# Minibinder substitutions against a JAB domain-containing protein

The target is a JAB domain-containing protein from Enterobacteriaceae.

Target sequence: MVSVIAGEWIVRYDQGLEQKLRHTRLQALPNETGGAIVGITDFKNKTIILVDVLPEPIDSKSSPAFFVRGEEGQKEALERVQQLTARVVDYVGEWHSHPQGFSAKASNEDDNLIKKLHQKMSVEGLPAVMLIVAENDINIIVR

Starting binder sequence: MSKELKEFLEKLGMTPDEFEYWVEKMEKILDDAEEEGYEGLDSPNYKQFKKEYKEFKRLIEEN

Modelled complex:
């Protein structure tokens, strides 16, 4: 398990998930890719466990410069995860990749996306995760 | 697969492949929580999942 401090939160994920994201990135190059992250939010210990990612929706839009997650099948995919895990695992945020030559540093667009996600999640009192994977680094932002 | 295990999975609405995948992931999280001493995974949903997981393990070992 890897632990990363993001603001007041600890984010944990295993090497298998990291390898899955890096592999998914490599197969999409030179385009960006991404998806929804499902995990467990532990308010008592201020810990978010990243468990898995949902498949990229077929109606997603991607290029070497951007990724916009589609919506096809996503509600059903999330509901399936909730059912299979007795609702222990739920939506926690979004991930996307950056192409070769770019770090995992959040762009202005990325900052705007996490702000919007935070606004939506905070209605339910939940933190929001953004994970960016690049060639040589991973950046995790919690709002 | 035994009849009991198949009926258990049908009650949960799972295929064997789906259950195997998620049990393996959740078992890894459960082991990590015990090693790190996480107390926050003691929600009602987590307790329910642990009960289902224990029943699954029993059915596998008996069949």
């Amino acid at each position: 398990m890897v632990s990363v401090i993001a603001g007041e939160w600890i984010v944990r994920y295993d090497q298998g998930l990291e390898q899955k994201l890096r592999h998914t990135r490599l197969q999409a190059l030179p385009n960006e890719t991404g998806g929804a992250i499902v995990g467990i939010t532990d308010f008592k210990n201020k810990t978010i466990i990243l468990v898995d990612v949902l498949p990229e929706p077929i109606d997603s839009k991607s290029s070497p410069a951007f990724f916009v997650r589609g919506e096809e099948g996503q509600k059903e995919a999330l509901e399936r995860v909730q059912q299979l895990t007795a609702r222990v695992v739920d939506y926690v945020g979004e991930w996307h990749s950056h192409p070769q030559g770019f770090s995992a540093k959040a762009s202005n667009e990325d900052d705007n996306l996490i702000k919007k996600l935070h606004q939506k999640m905070s209605v339910e009192g939940l933190p929001a995760v953004m994970l960016i994977v690049a060639e040589n680094d991973i950046n995790i932002i919690v709002r | 697969m035994s009849k009991e295990l198949k009926e258990f999975l049908e009650k949960l609405g799972m295929t064997p492949d789906e259950f195997e995948y998620w049990v393996e992931k959740m078992e890894k999280i459960l082991d990590d929580a015990e090693e790190e001493g996480y107390e926050g995974l003691d929600s009602p949903n987590y307790k329910q999942f642990k009960k289902e997981y224990k029943e699954f393990k029993r059915l596998i070992e008996e069949n």

All structures and binding effects described here are computed predictions, and none has been measured.

## The flank near target residues 80 to 88

What does Glu52Asn do in the binder's third helix, where the glutamate only grazes target Ala86?

Result: Predicted affinity rises sharply, and this mutant becomes the working design. Asn52 also only grazes Ala86, so its own contacts do not explain the gain. Among shifts elsewhere, binder Lys25 gains a salt bridge to target Asp52, while binder Lys28 loses one to target Asp14.

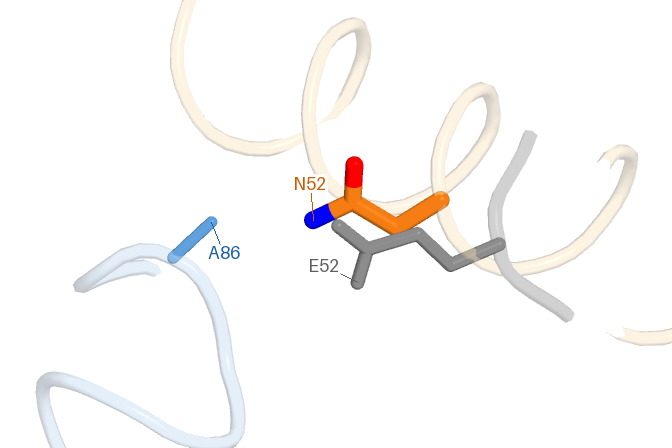
Glu52Asn beside target Ala86, with the old side chain in gray, the new one in orange and the target in blue. In every panel, a dashed line is a polar contact in that particular model; a bond that most other predictions lack is treated as absent in the text.

Binder Phe8, in the first helix, has no lasting contact with the target. How does Phe8Gln fare?

Result: The substitution is predicted to boost binding and is kept. Gln8 has no steady partner either, but the hydrogen bond to target Arg80 passes from the backbone of binder Gly13 to binder Thr15. The effect is presumably indirect, perhaps through how the first helix and the following loop settle.

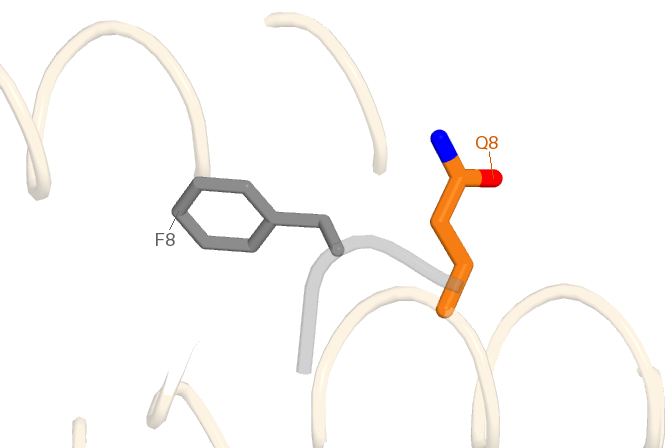
Phe8Gln, with the old binder overlaid on the new pose and no target residue near enough to draw.

In the third helix, binder Asn45 lies against target Arg87 and Val88 and hydrogen-bonds to the Arg87 backbone, while binder Asn52 brushes target Ala86. What follows from Asn45Ser with Asn52Tyr?

Result: Predicted affinity falls, so both asparagines stay. Tyr52 rests on Ala86, but Ser45 retains only the Val88 contact. The shorter serine may be unable to reach the backbone, although either substitution could be responsible.

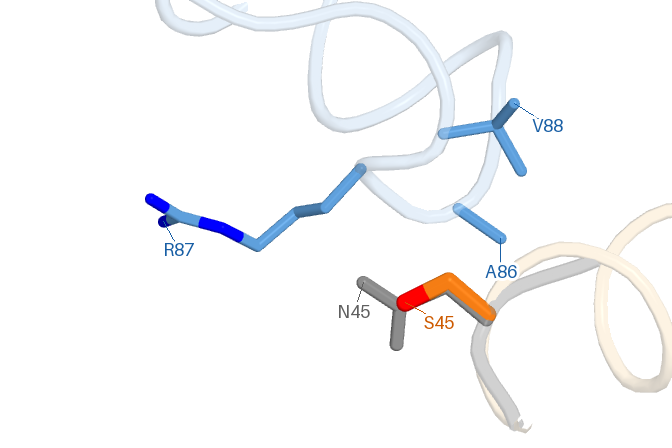
Asn45Ser with target Ala86, Arg87 and Val88.

What happens with Gly13Ile and Asp42Ser, both in binder loops? The glycine lightly touches target Gln83 and Leu84, and the aspartate forms a salt bridge with target Lys44.

Result: Predicted binding is about the same, and neither is adopted. Ile13 finds no steady partner, and Ser42 only skims Lys44. The lost salt bridge seems to be worth little, as is common when water competes for both charges.

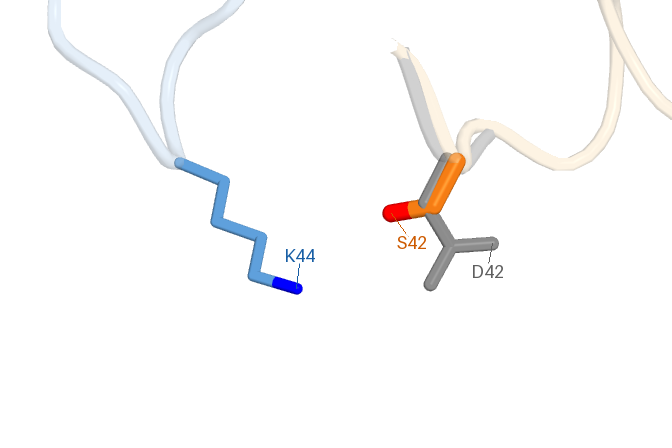
Binder Asp42Ser next to target Lys44.

And what of Gly13Trp alone, which puts a large ring at that loop position near target Gln83 and Leu84?

Result: Computed affinity holds level, and Gly13 stays. Trp13 hydrogen-bonds to target Arg80 through its backbone, which needs no particular side chain. Together with the isoleucine mutant, this suggests there is no pocket here for added bulk to fill.

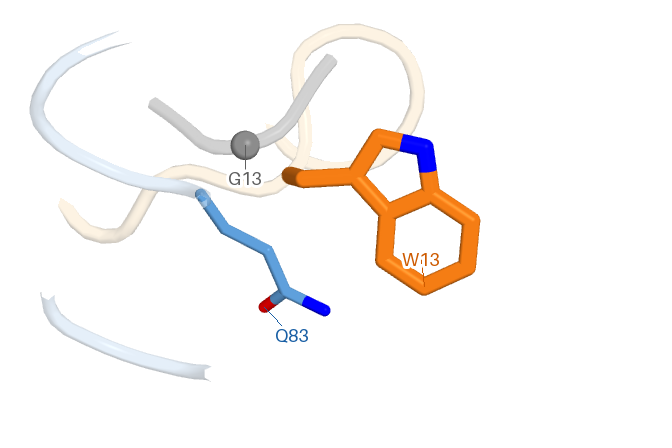
Gly13Trp near target Gln83.

## The target's strands and their surroundings

In the second helix, binder Tyr21 hydrogen-bonds to target Asp52, and binder Lys25 lies against target Val51 and Asp52. What is the effect of Tyr21Lys with Lys25Ile?

Result: There is little change in predicted binding, and the pair is set aside. Lys21 makes no steady contact, and Ile25 scarcely reaches Val51 and Asp52. The binder shifts, bringing its Leu12 and Met14 onto target Leu84 and its Ile29 onto target Ile40. These nonpolar contacts may offset the lost polar ones.

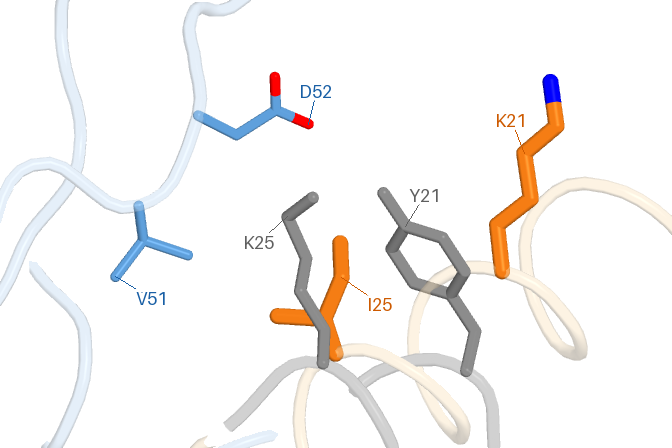
Lys25Ile and Tyr21Lys with target Val51 and Asp52.

Binder Leu30, also in the second helix, sits at the fringe of target Ile40 and Ile49. What does Leu30Val do?

Result: Modelled affinity is essentially unchanged, and leucine remains. The shorter valine has no lasting target contact, which suggests that the original glancing ones contribute little.

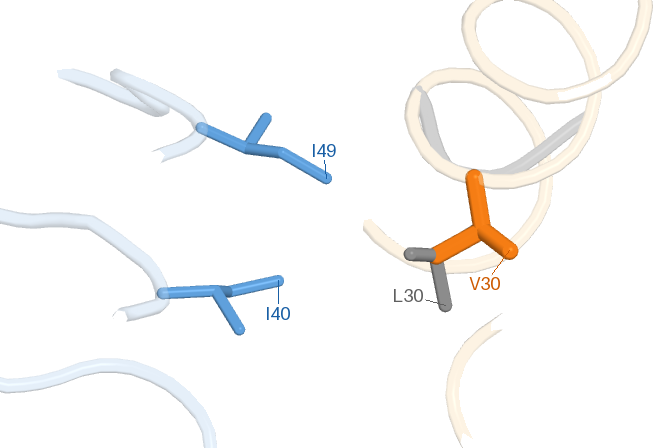
Leu30Val near target Ile40 and Ile49.

Binder Asp32, in the second helix, touches target Met1, while binder Phe56, in the third, has no steady target partner. How do Asp32Leu and Phe56Tyr fare together?

Result: The pair is predicted to boost binding, and both enter the working design. In a shifted pose, Leu32 meets target Ile49, and Tyr56 and binder Leu12 meet target Leu84. Binder Thr15 and Glu18 give up their polar links to target Arg80. Better cover of nonpolar surface is a plausible reason, but neither substitution can be credited alone.

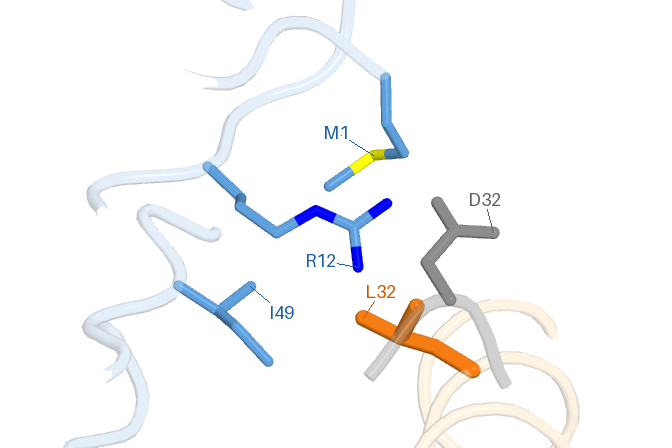
Asp32Leu with target Met1, Arg12 and Ile49, the old binder overlaid on the new pose.

With binder Leu32 now against target Ile49, what comes of Leu32Ser?

Result: Predicted affinity hardly moves, and Leu32 is retained. Ser32 touches target Met1 instead, so the leucine's contact with Ile49 appears dispensable. The preceding gain may owe more to removing the aspartate, to the change at position 56 or to the new pose.

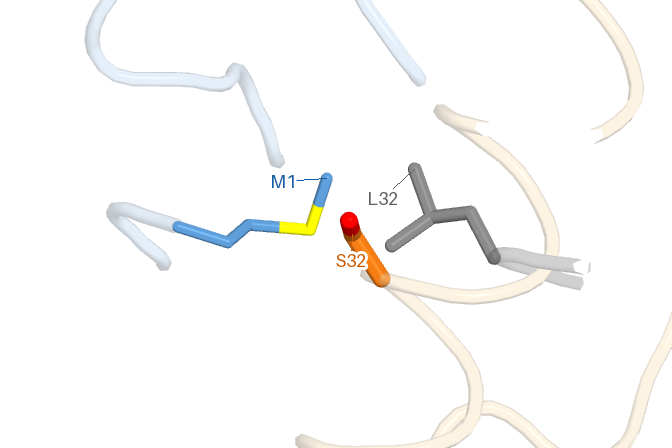
Leu32Ser with target Met1, the old binder overlaid on the new pose.

Binder Lys11, in the first helix, just reaches target Gln83. What does reversing its charge with Lys11Glu do?

Result: The mutant is predicted to bind about as well and is not carried forward. Glu11 has the same marginal contact, so charge probably matters little at this edge.

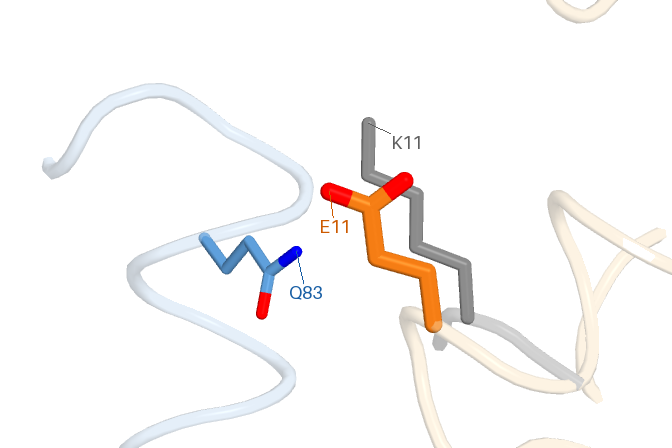
Lys11Glu beside target Gln83.

Binder Lys25 hydrogen-bonds to the backbone of target Val51 and touches target Asp52, while the binder's loop residue Tyr38 covers target Ile40, Asp42 and Val88. What about Lys25Arg with Tyr38Val?

Result: No clear change in affinity is predicted, and the working design stands. Arg25 keeps the backbone bond and forms a salt bridge with Asp52, whereas the smaller Val38 makes only faint contacts. A gain at one site could be masking a loss at the other.

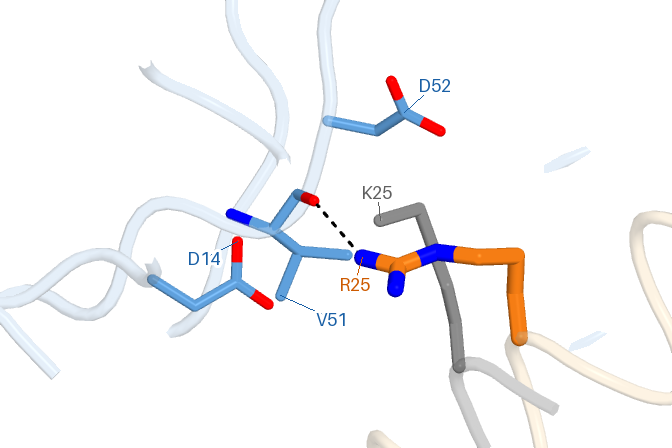
Lys25Arg with target Asp14, Val51 and Asp52.

The binder's loop residue Glu39 lies along target Asp42, Phe43 and Lys44, close to the like charge of the first and hydrogen-bonded to the backbone of the other two. How does Glu39Phe compare?

Result: Predicted binding stays much as it is, and Glu39 remains. Phe39 trades those contacts for one with target Ile40. Nonpolar contact and relief from repulsion may roughly repay the lost hydrogen bonds.

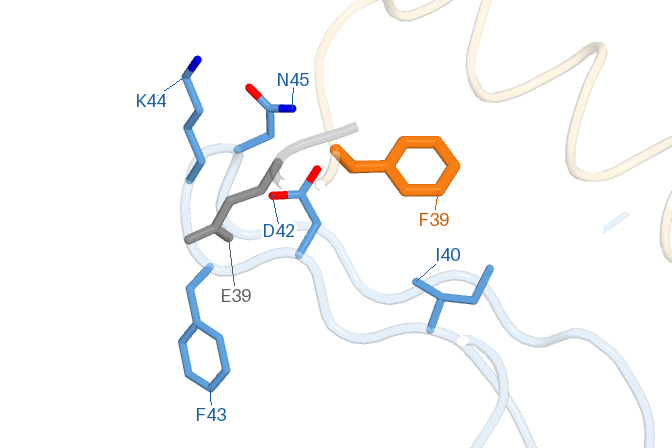
Glu39Phe with target Ile40, Asp42, Phe43, Lys44 and Asn45.

Binder Tyr21 now hydrogen-bonds to target Lys20 and Asp52, and binder Leu32 still rests on target Ile49. What do Tyr21Phe and Leu32Lys do together?

Result: They are predicted to diminish binding and are dropped. Phe21 lacks the hydroxyl for those bonds, and Lys32 puts a positive charge near target Arg12. Earlier mutants give up Tyr21 or Leu32 with no net predicted cost, which points toward repulsion, though this pair does not isolate it.

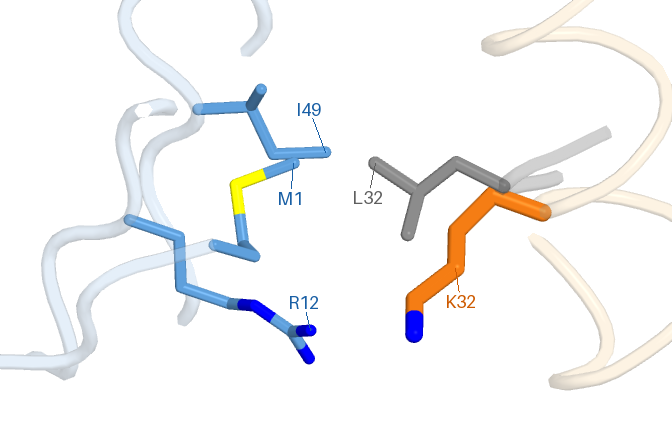
Leu32Lys with target Met1, Arg12 and Ile49.

Binder Ala33, in the second helix, makes no consistent contact with the target. What is the effect of Ala33Leu?

Result: Predicted affinity rises, and Leu33 joins the working design. It reaches target Ile40, which binder Ile29 ceases to touch. A longer nonpolar side chain probably suits this hydrophobic strand surface. The third helix may contribute too: binder Tyr46 meets target Val88, and binder Asn45 and Asn52 hydrogen-bond to the backbone of target Ala86 and Gln83, respectively.

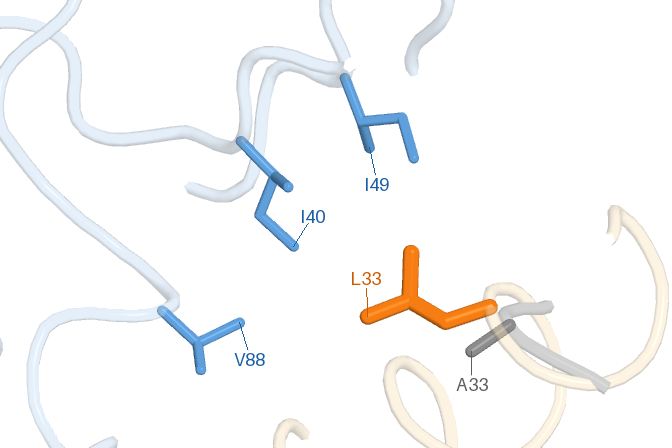
Ala33Leu with target Ile40, Ile49 and Val88.

Binder Lys25 has both a bond to the backbone of target Val51 and a salt bridge to target Asp52, while binder Leu32 contacts target Ile49. How does Lys25Tyr with Leu32Glu fare?

Result: Predicted affinity falls, and neither is kept. Tyr25 preserves the backbone bond but cannot form the salt bridge, and binder Tyr21 also loses its bond to Asp52. Glu32 touches target Met1, and binder Glu36 ends up near the like charge of target Asp42. A looser hold on Asp52 and the extra negative charge are both possible causes.

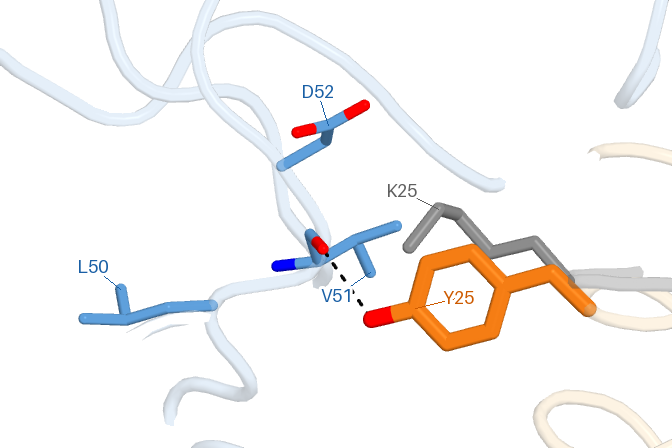
Lys25Tyr with target Leu50, Val51 and Asp52.

## The helix surface at target Leu84

Binder Tyr56, in the third helix, leans on target Leu84. What does Tyr56His do?

Result: Computed binding is about equal, and Tyr56 stays. The smaller histidine only brushes Leu84, while binder Tyr38 replaces Tyr46 against target Val88. Close contact from position 56 seems optional, perhaps because other binder residues also cover Leu84.

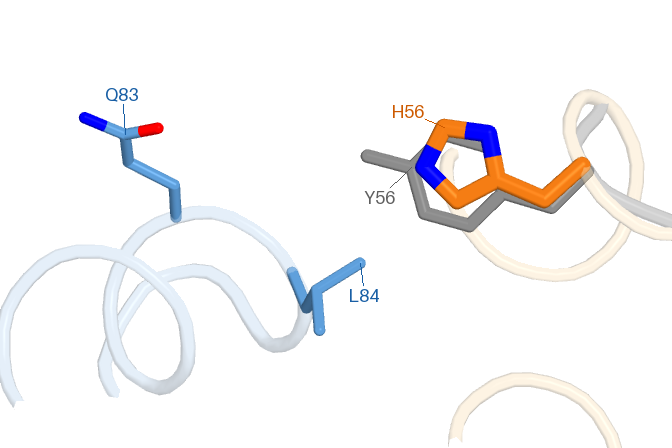
Tyr56His with target Gln83 and Leu84.

## The whole interface

The best design overall carries Phe8Gln, Asp32Leu, Ala33Leu, Glu52Asn and Phe56Tyr. It is predicted to bind far better than the starting design, and its interface is modelled with confidence.

Final binder sequence: MSKELKEQLEKLGMTPDEFEYWVEKMEKILDLLEEEGYEGLDSPNYKQFKKNYKEYKRLIEEN

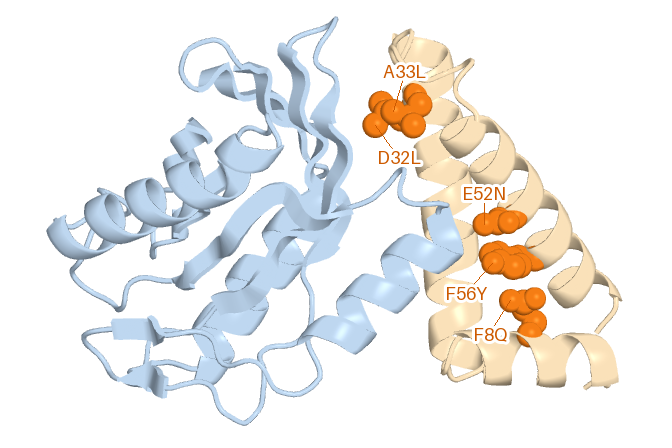
The final complex, with the target in pale blue, the binder in pale orange and the side chains that differ from the start as orange spheres.

The predictions favor nonpolar cover of two target surfaces. On the strands, binder Ile29, Leu32 and Leu33 meet target Val51, Ile49 and Ile40, with the clearest support for leucine over alanine at 33. On the target's helix and the loop after it, binder Leu12, Met14, Met26 and Tyr56 surround Leu84, while binder Tyr46 and Phe49 cover Val88. Binder Trp22 spans both surfaces, though it is never varied.

Among polar contacts, the predictions favor lysine or arginine at binder position 25 and tyrosine at 21, facing target Asp52, although a shifted pose can do without them. They also favor asparagine at 52 and probably 45, both near the target's backbone, and glutamine over phenylalanine at 8. Position 32 appears best uncharged, with leucine or serine. Positions 11, 13, 30, 39 and 56 tolerate the alternatives tried.

The changes to avoid, each seen only in a paired substitution, are a charge at binder position 32 near target Arg12, a weaker hold on target Asp52 with nothing to offset it, and replacing binder Asn45 and Asn52 with serine and tyrosine.